Student: The target is a bacterial PLAT domain-containing protein: MSKPNLLTKGVAQAGHMEWSDVSFTIGAEAANVINVAIQLKNGVGGNRSERTAVFAYLSDDANGDSIAGTAPDGNVAIGTDGVLIPVVADKAFYLISESDGDIDLDIGLTTGADTWYLVVVLPNGDLKVSGAITFAA

The starting nanobody, numbered sequentially, is: EVQLVESGGGLVQPGGSLRLSCAASGFDFDYSYMSWVRQAPGKGLEWVATIFLSGGGADYVDSVKGRFTISRDNAKKSLYLQMNSLRAEDTAVYYCARGVGYYPESGYRGQGTLVTVSS

A model of the two together, with the target as the first chain:
Amino acid sequence: MSKPNLLTKGVAQAGHMEWSDVSFTIGAEAANVINVAIQLKNGVGGNRSERTAVFAYLSDDANGDSIAGTAPDGNVAIGTDGVLIPVVADKAFYLISESDGDIDLDIGLTTGADTWYLVVVLPNGDLKVSGAITFAA
Amino acid sequence: EVQLVESGGGLVQPGGSLRLSCAASGFDFDYSYMSWVRQAPGKGLEWVATIFLSGGGADYVDSVKGRFTISRDNAKKSLYLQMNSLRAEDTAVYYCARGVGYYPESGYRGQGTLVTVSS
Repeated sequence: MSKPNLLTKGVAQAGHMEWSDVSFTIGAEAANVINVAIQLKNGVGGNRSERTAVFAYLSDDANGDSIAGTAPDGNVAIGTDGVLIPVVADKAFYLISESDGDIDLDIGLTTGADTWYLVVVLPNGDLKVSGAITFAA
Repeated sequence: EVQLVESGGGLVQPGGSLRLSCAASGFDFDYSYMSWVRQAPGKGLEWVATIFLSGGGADYVDSVKGRFTISRDNAKKSLYLQMNSLRAEDTAVYYCARGVGYYPESGYRGQGTLVTVSS
């Protein structure tokens, strides 16, 4: 009936599972689309090794202080990795990574020039903000 | 497993029309951009058009604007290219692709469908 104390082992491992970070790779604009690759990290700098859900949004602000006022007119889509569940169309969404922590988004802007920042919200509430996602006119 | 299967190619005279179809499976089609790219004989891949998510519009290479229309049907997981006012320079193998470009993994683009525009 009584099991070994596997919770203590789980807690010792949870330190490296609790600490999440995010690495962004912003692609070059091609055909009015920029791909943004997102790698979810564990607490020791490695890639997460399980599907992970995070909340994310576009911001006009490099610090991620507010949701974007205007959405990209070409939408926010999944590229090749992950699942996107919209909360506010093209501005805020849940993302579910692949089992290796990978997500990538395709962001399209067909008219004008504009800049957005992608914000990923970690489970502890920390914001990880990408570099500028800049579309030329 | 990602699969993309193109159909609808054929021989057509200049000024004619064709409609290409692409059946997609194995990925979240509804939340993916989709594109047509083409490869003329002896040439590299050329991007033709991208359709964004439902209701999000489309973009085209300048040489086909006003003549080609990309569309999608999310219920059928299908992508289409209506080609009107065809010209000899439109002769190519046409490929359905995820996103905006060629990706080397299988299933990123299909086997292609040949369009020949000739008198």

Tutor: All structures and binding effects here come from computed models of the complex, not from measurements.

Student: What does Y31I+F52T in the binder do to affinity?

Tutor: It sharply reduces predicted affinity. Binder Y31, in CDR1, makes a backbone-to-backbone hydrogen bond with target I78 and rests against L84 and P86. Binder F52, in CDR2, covers target V33, G74 and T110. The variant has no reliable pose. Losing both rings may remove too much contact surface, and the starting design remains the template.

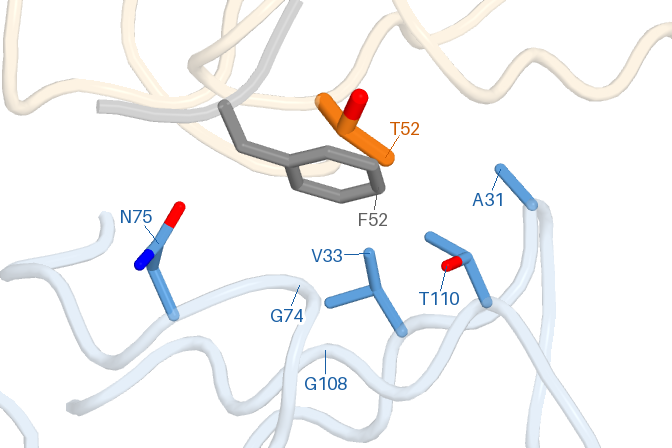
F52T near target V33, G74 and T110, with the old side chain gray, the new one orange and target residues blue. Each close-up shows one of several predicted models, with close polar atoms joined by dashes; the text follows the consensus of the predictions, so the two can differ.

Student: Should I expect Y31P+R98T to boost binding?

Tutor: No, expect a steep decline, with no dependable placement of the binder. Proline restricts the backbone just where binder residue 31 pairs with target I78, while threonine shortens the CDR3 side chain that meets target T80. Either could be responsible.

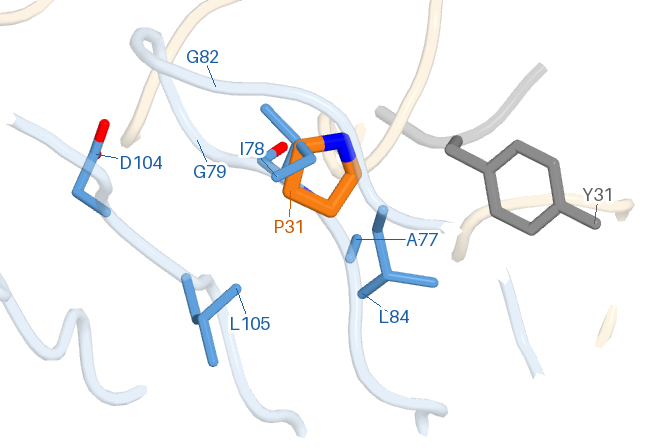
Y31P, overlaid on the template's pose, near target A77, I78 and L84.

Student: In what direction, if any, would Y31R+Y33L move binding?

Tutor: Upward, in the prediction, so this becomes the template. Binder R31 keeps the backbone bond to target I78 and the contact with P86, but leaves L84. Also in CDR1, Y33 lay against target V33, G74, N75, A77, D106 and I107, hydrogen bonding to the surrounding backbone. Leucine retains only V33, A77 and D106. These reduced contacts don't explain the gain, but suggest that the tyrosine's hydrogen bonds are dispensable.

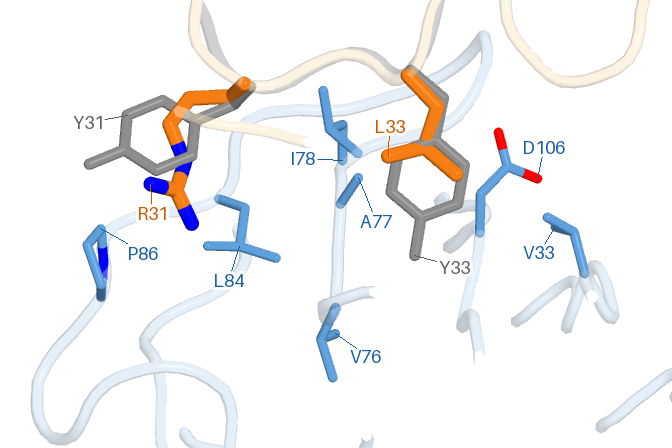
Y31R+Y33L with target V33, A77, I78, P86 and D106.

Student: Say what D59W+Y108Q does to the interaction.

Tutor: It loosens the modelled interaction greatly, leaving no trustworthy pose. In the template, D59 of CDR2 hydrogen bonds to target N32, and Y108 of CDR3 leans on target T80. Tryptophan may be too bulky for the first site, and glutamine may be a poor replacement for a ring at the second.

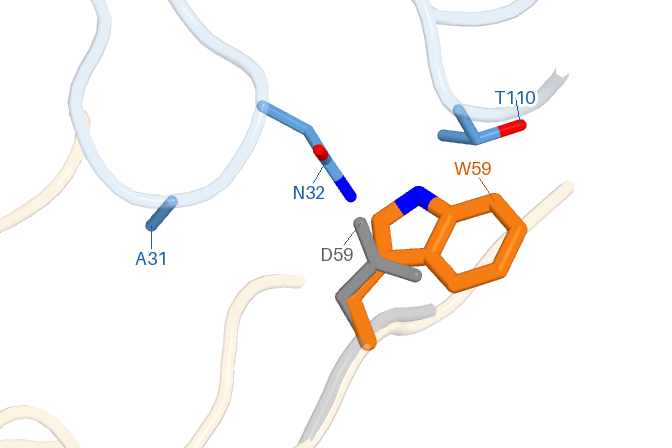
D59W, overlaid on the template's pose, beside target A31, N32 and T110.

Student: Is R31Y+V100P an improvement over the template?

Tutor: No, it's a predicted step backward. Tyrosine keeps arginine's contacts with target I78 and P86. In CDR3, V100 touches target A31 and V33, whereas proline reaches only V33. That loss or a stiffer loop could matter, though the substitution at 31 may contribute too.

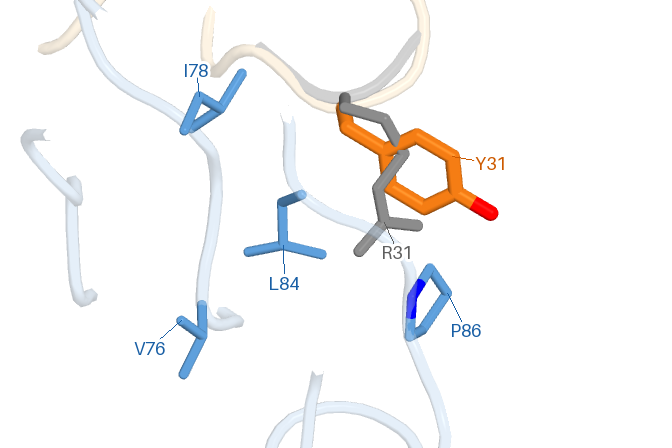
R31Y among target V76, I78, L84 and P86.

Student: If D59L+R98K were made, would binding suffer?

Tutor: No, predicted binding holds about steady, but in a different pose. Binder D59 bonded to target N32, while binder R98 bonded to the backbone of target G79 and touched T80. Now the leucine meets target V88, and the lysine bonds to the backbone of target N124 and forms a salt bridge with D126. This says little about what the original site tolerates, and the template stays.

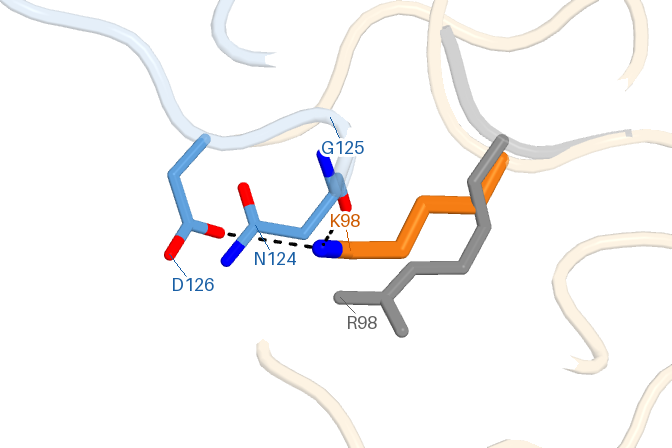
R98K near target N124, G125 and D126, with the old binder overlaid on the new pose.

Student: What does L33N+Y108D do to affinity?

Tutor: It greatly reduces computed affinity, and no convincing pose emerges. Binder L33 sat against target V33, A77 and D106, a partly nonpolar patch that probably suits asparagine poorly. Aspartate also replaces the ring beside target T80 with a charge, so the causes can't be separated.

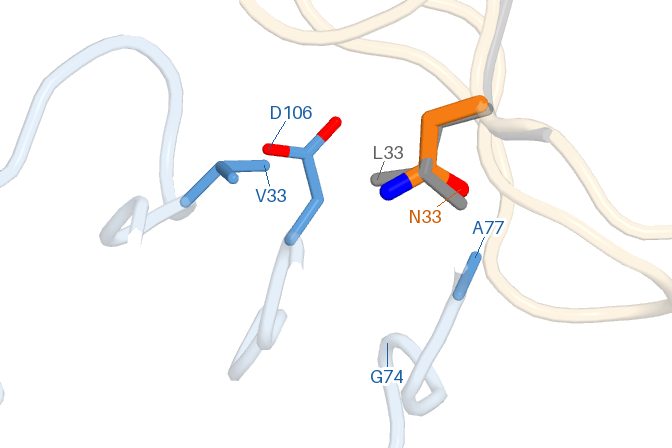
L33N with target V33, G74, A77 and D106.

Student: Should I expect D59Y+Y108F to boost binding?

Tutor: No, expect a large decline, with the binder's position uncertain. Phenylalanine preserves the ring that met target T80, so I suspect the bulky tyrosine replacing the aspartate bonded to target N32. Still, the lost hydroxyl at binder position 108 could matter.

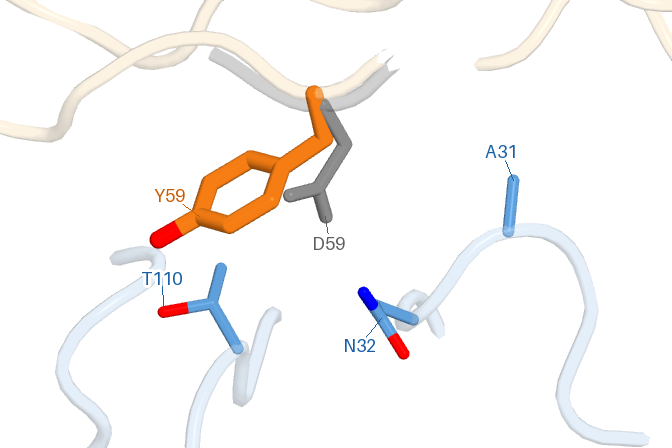
D59Y, overlaid on the template's pose, near target A31, N32 and T110.

Student: Which way, if any, would R31V+L53W move binding?

Tutor: Far downward in the prediction, with no settled pose. Binder L53, in CDR2, lies against target N75 and A77, and its backbone bonds to N75. Tryptophan may crowd that spot, while valine, branched close to the backbone, may disturb the pairing with target I78.

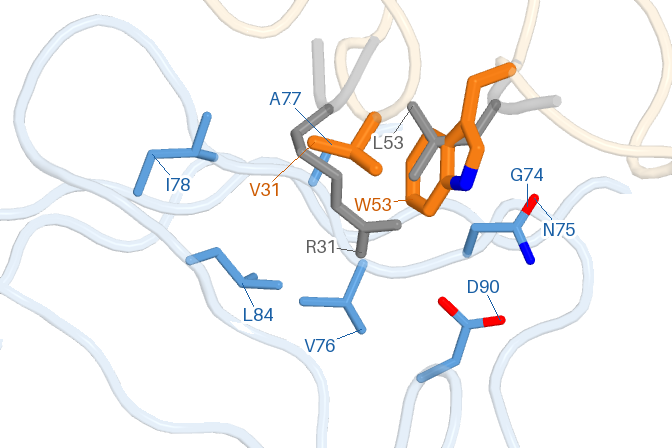
R31V+L53W with target N75, A77, I78 and L84.

Student: Say what L33I+L53V does to the interaction.

Tutor: It loosens the predicted interaction. Isoleucine keeps leucine's contacts with target V33, A77 and D106. Valine still touches and bonds to target N75 but no longer reaches A77. Although binder F52 gains contact with target G108, the shorter reach at 53 or the altered branching at either position may outweigh that.

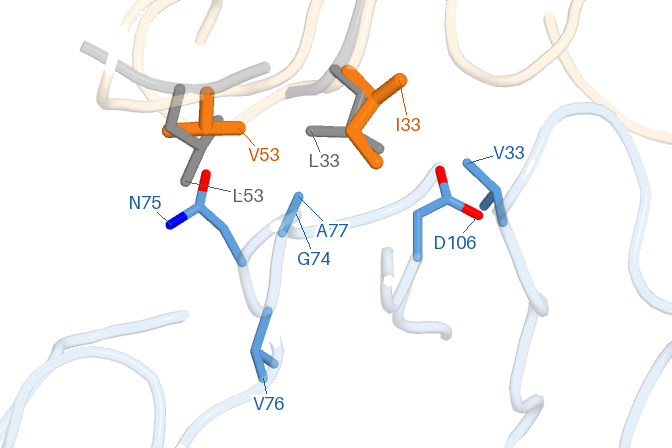
L33I+L53V with target V33, N75, A77 and D106.

Student: Does S32M+D59Y improve on the template?

Tutor: No, it's a large step backward in the model, which can't place the binder reliably. Binder S32 only grazes target A77 and I78, and methionine may not fit there. D59Y again removes the aspartate that bonds to target N32, making it a recurring suspect, though it isn't isolated here.

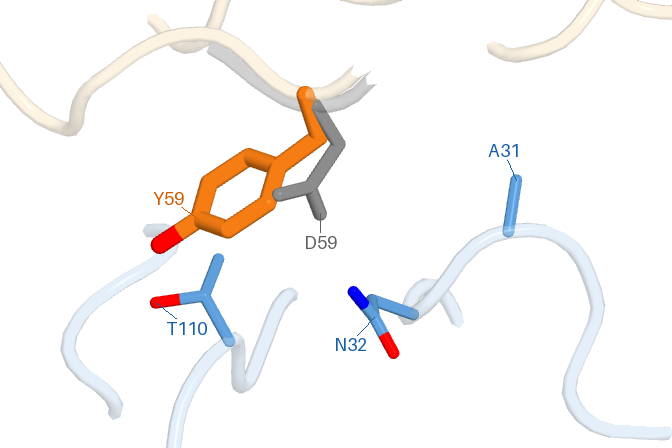
D59Y, superimposed on the template's pose, with target A31, N32 and T110.

Student: Would binding suffer with V100W+Y103K?

Tutor: Yes, predicted binding suffers. Tryptophan keeps target A31 and gains A30, but gives up valine's contact with V33. Binder Y103, in CDR3, touched target N35 and hydrogen bonded to D106, whereas lysine merely brushes target T80 and D104. A positive charge near aspartates doesn't guarantee a salt bridge.

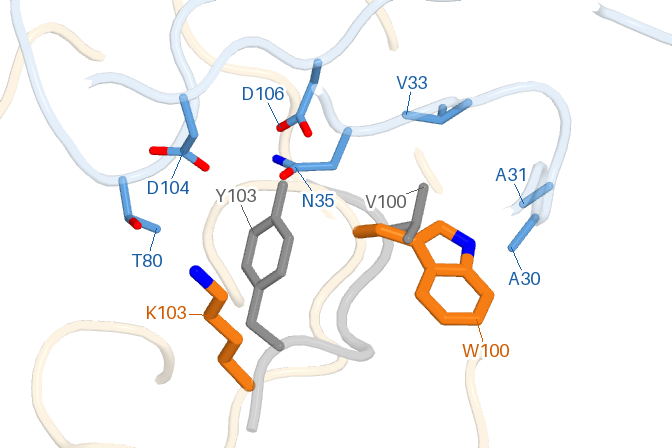
V100W+Y103K with target A30, A31, V33, N35, D104 and D106.

Student: What happens to affinity with L33K+Y108S?

Tutor: Predicted affinity drops sharply, and no credible pose remains. Lysine might seem a match for target D106, but leucine also touched the nonpolar V33 and A77 there, and burying a charge against them is probably costly. Serine meanwhile removes the ring that met target T80.

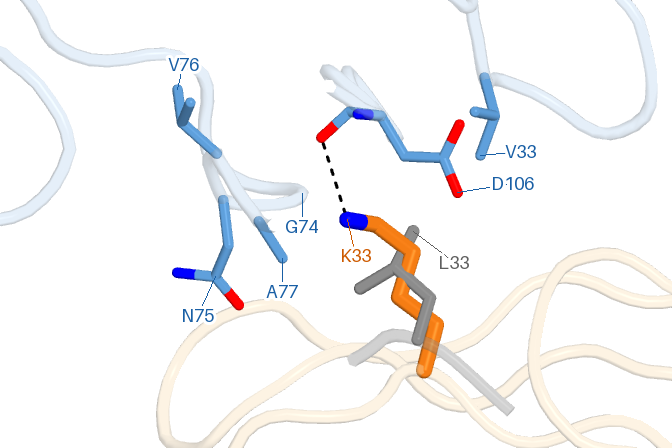
L33K beside target V33, A77 and D106.

Student: Should I expect a boost from F52V+L53S?

Tutor: No, expect a severe decline, with the pose unresolved. These CDR2 neighbours together cover target V33, G74, N75, A77 and T110. Shrinking both probably strips away much of that hydrophobic cover.

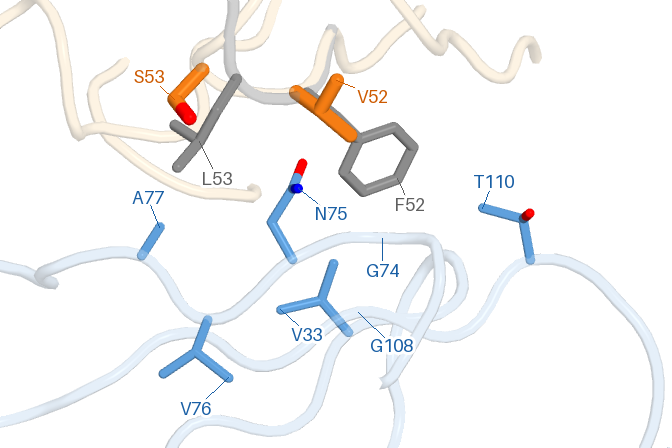
F52V+L53S, overlaid on the template's pose, near target V33, G74, N75, A77 and T110.

Student: In what direction, if any, would L33F+G55H move binding?

Tutor: Upward, by prediction, and this becomes the template. Phenylalanine keeps target V33, A77 and D106 and adds G74, N75, I107 and G108. Binder R31 also gains a hydrogen bond to the backbone of target V76. In CDR2, G55 had no consistent contact, and histidine only skims target D73. The ring's fuller fit looks the likelier cause, but histidine's share is unknown.

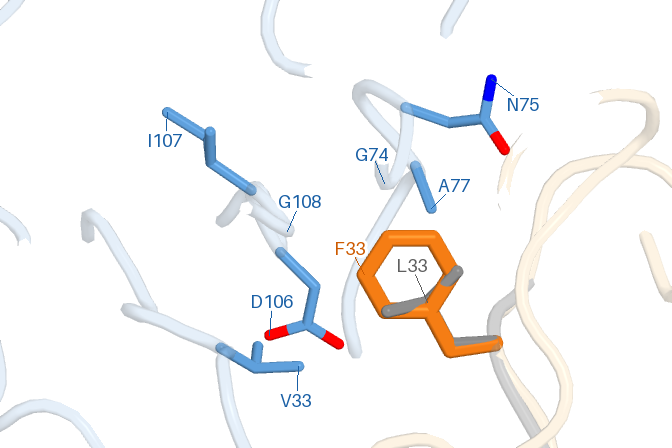
L33F among target V33, G74, N75, A77, D106, I107 and G108.

Student: Say what R31Y+F33Y does to the interaction.

Tutor: It loosens the computed interaction. Binder Y31 gains target L84 but loses arginine's bond to V76. Binder Y33 bonds to the target backbone at G74, N75, D106 and G108, and binder H55 gains bonds to target N75 and D90. More hydrogen bonds need not help: burying a hydroxyl means stripping away its water. That cost, or losing arginine, could explain the decline.

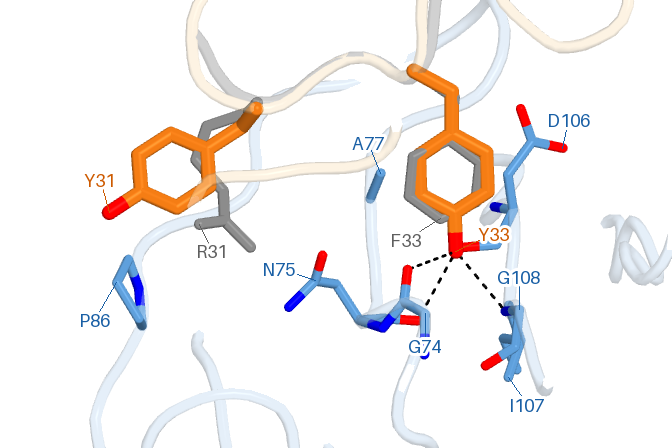
R31Y+F33Y with target G74, N75, P86, D106 and G108.

Student: Is R31W+S32L an improvement over the template?

Tutor: No, it's a major predicted setback, with no well-defined pose. Binder R31 engages target V76, I78 and P86, while binder S32 lightly touches target A77 and I78. Two bulky side chains may push CDR1 out of its backbone pairing with that strand.

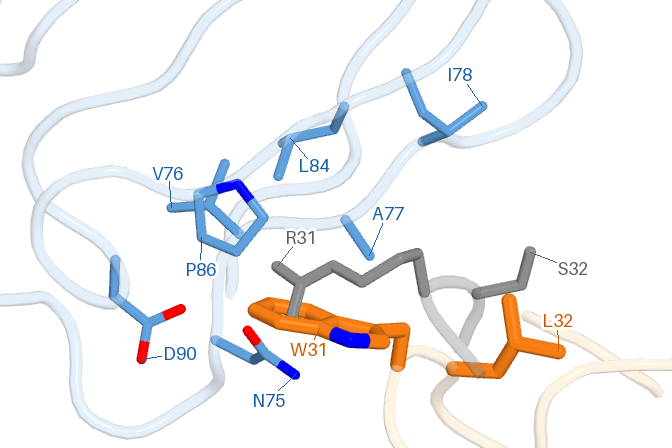
R31W+S32L near target V76, A77, I78 and P86.

Student: If V100L+Y103W were made, would binding suffer?

Tutor: Yes, modelled binding suffers badly, and the placement becomes unreliable. In the template, V100 fits against target A31 and V33, and binder Y103 against target N35. Both substitutions keep the general chemistry but add bulk, suggesting limited room at one or both sites.

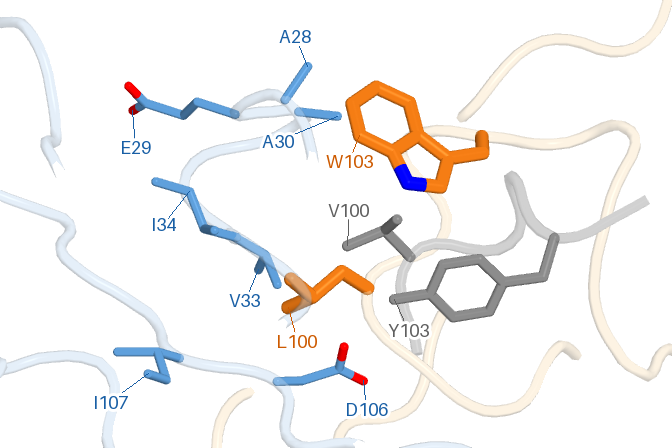
V100L+Y103W, overlaid on the template's pose, near target A30, V33, I34 and D106.

Student: Which design is best overall?

Tutor: The one carrying Y31R+Y33F+G55H relative to the start. It is predicted to bind better than the starting design, with moderate confidence in its interface: EVQLVESGGGLVQPGGSLRLSCAASGFDFDRSFMSWVRQAPGKGLEWVATIFLSHGGADYVDSVKGRFTISRDNAKKSLYLQMNSLRAEDTAVYYCARGVGYYPESGYRGQGTLVTVSS

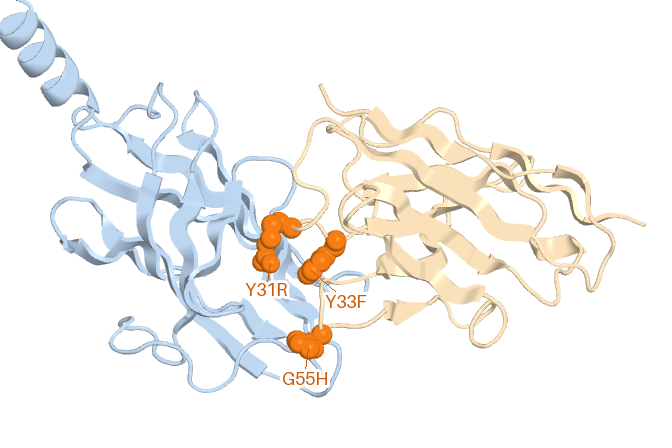
The final complex, with the target pale blue, the binder pale orange and side chains that differ from the start as orange spheres.

Student: What does this target want from a binder?

Tutor: The predictions favor a nonpolar side chain at binder position 33, with phenylalanine in the best design filling the patch around target V33, A77 and D106. At binder position 31 they favor arginine, which bonds to the backbone of target V76 and keeps the backbone pairing with I78.

In CDR2, they favor keeping aromatic F52 over target V33 and G74, L53 reaching target A77, and small, polar D59 beside target N32. Framework W47 rests on target A31. In CDR3, they favor R98 at target G79 and T80, compact V100 at target A31 and V33, and tyrosines 102 and 103 at target A30 and N35.

Because the substitutions come in pairs, these individual preferences are inferences. With that caution, the predictions argue against asparagine or lysine at binder position 33, shrinking 52 and 53, replacing Y108, and adding bulk at 32, 53, 100 or 103 or a large ring at 59.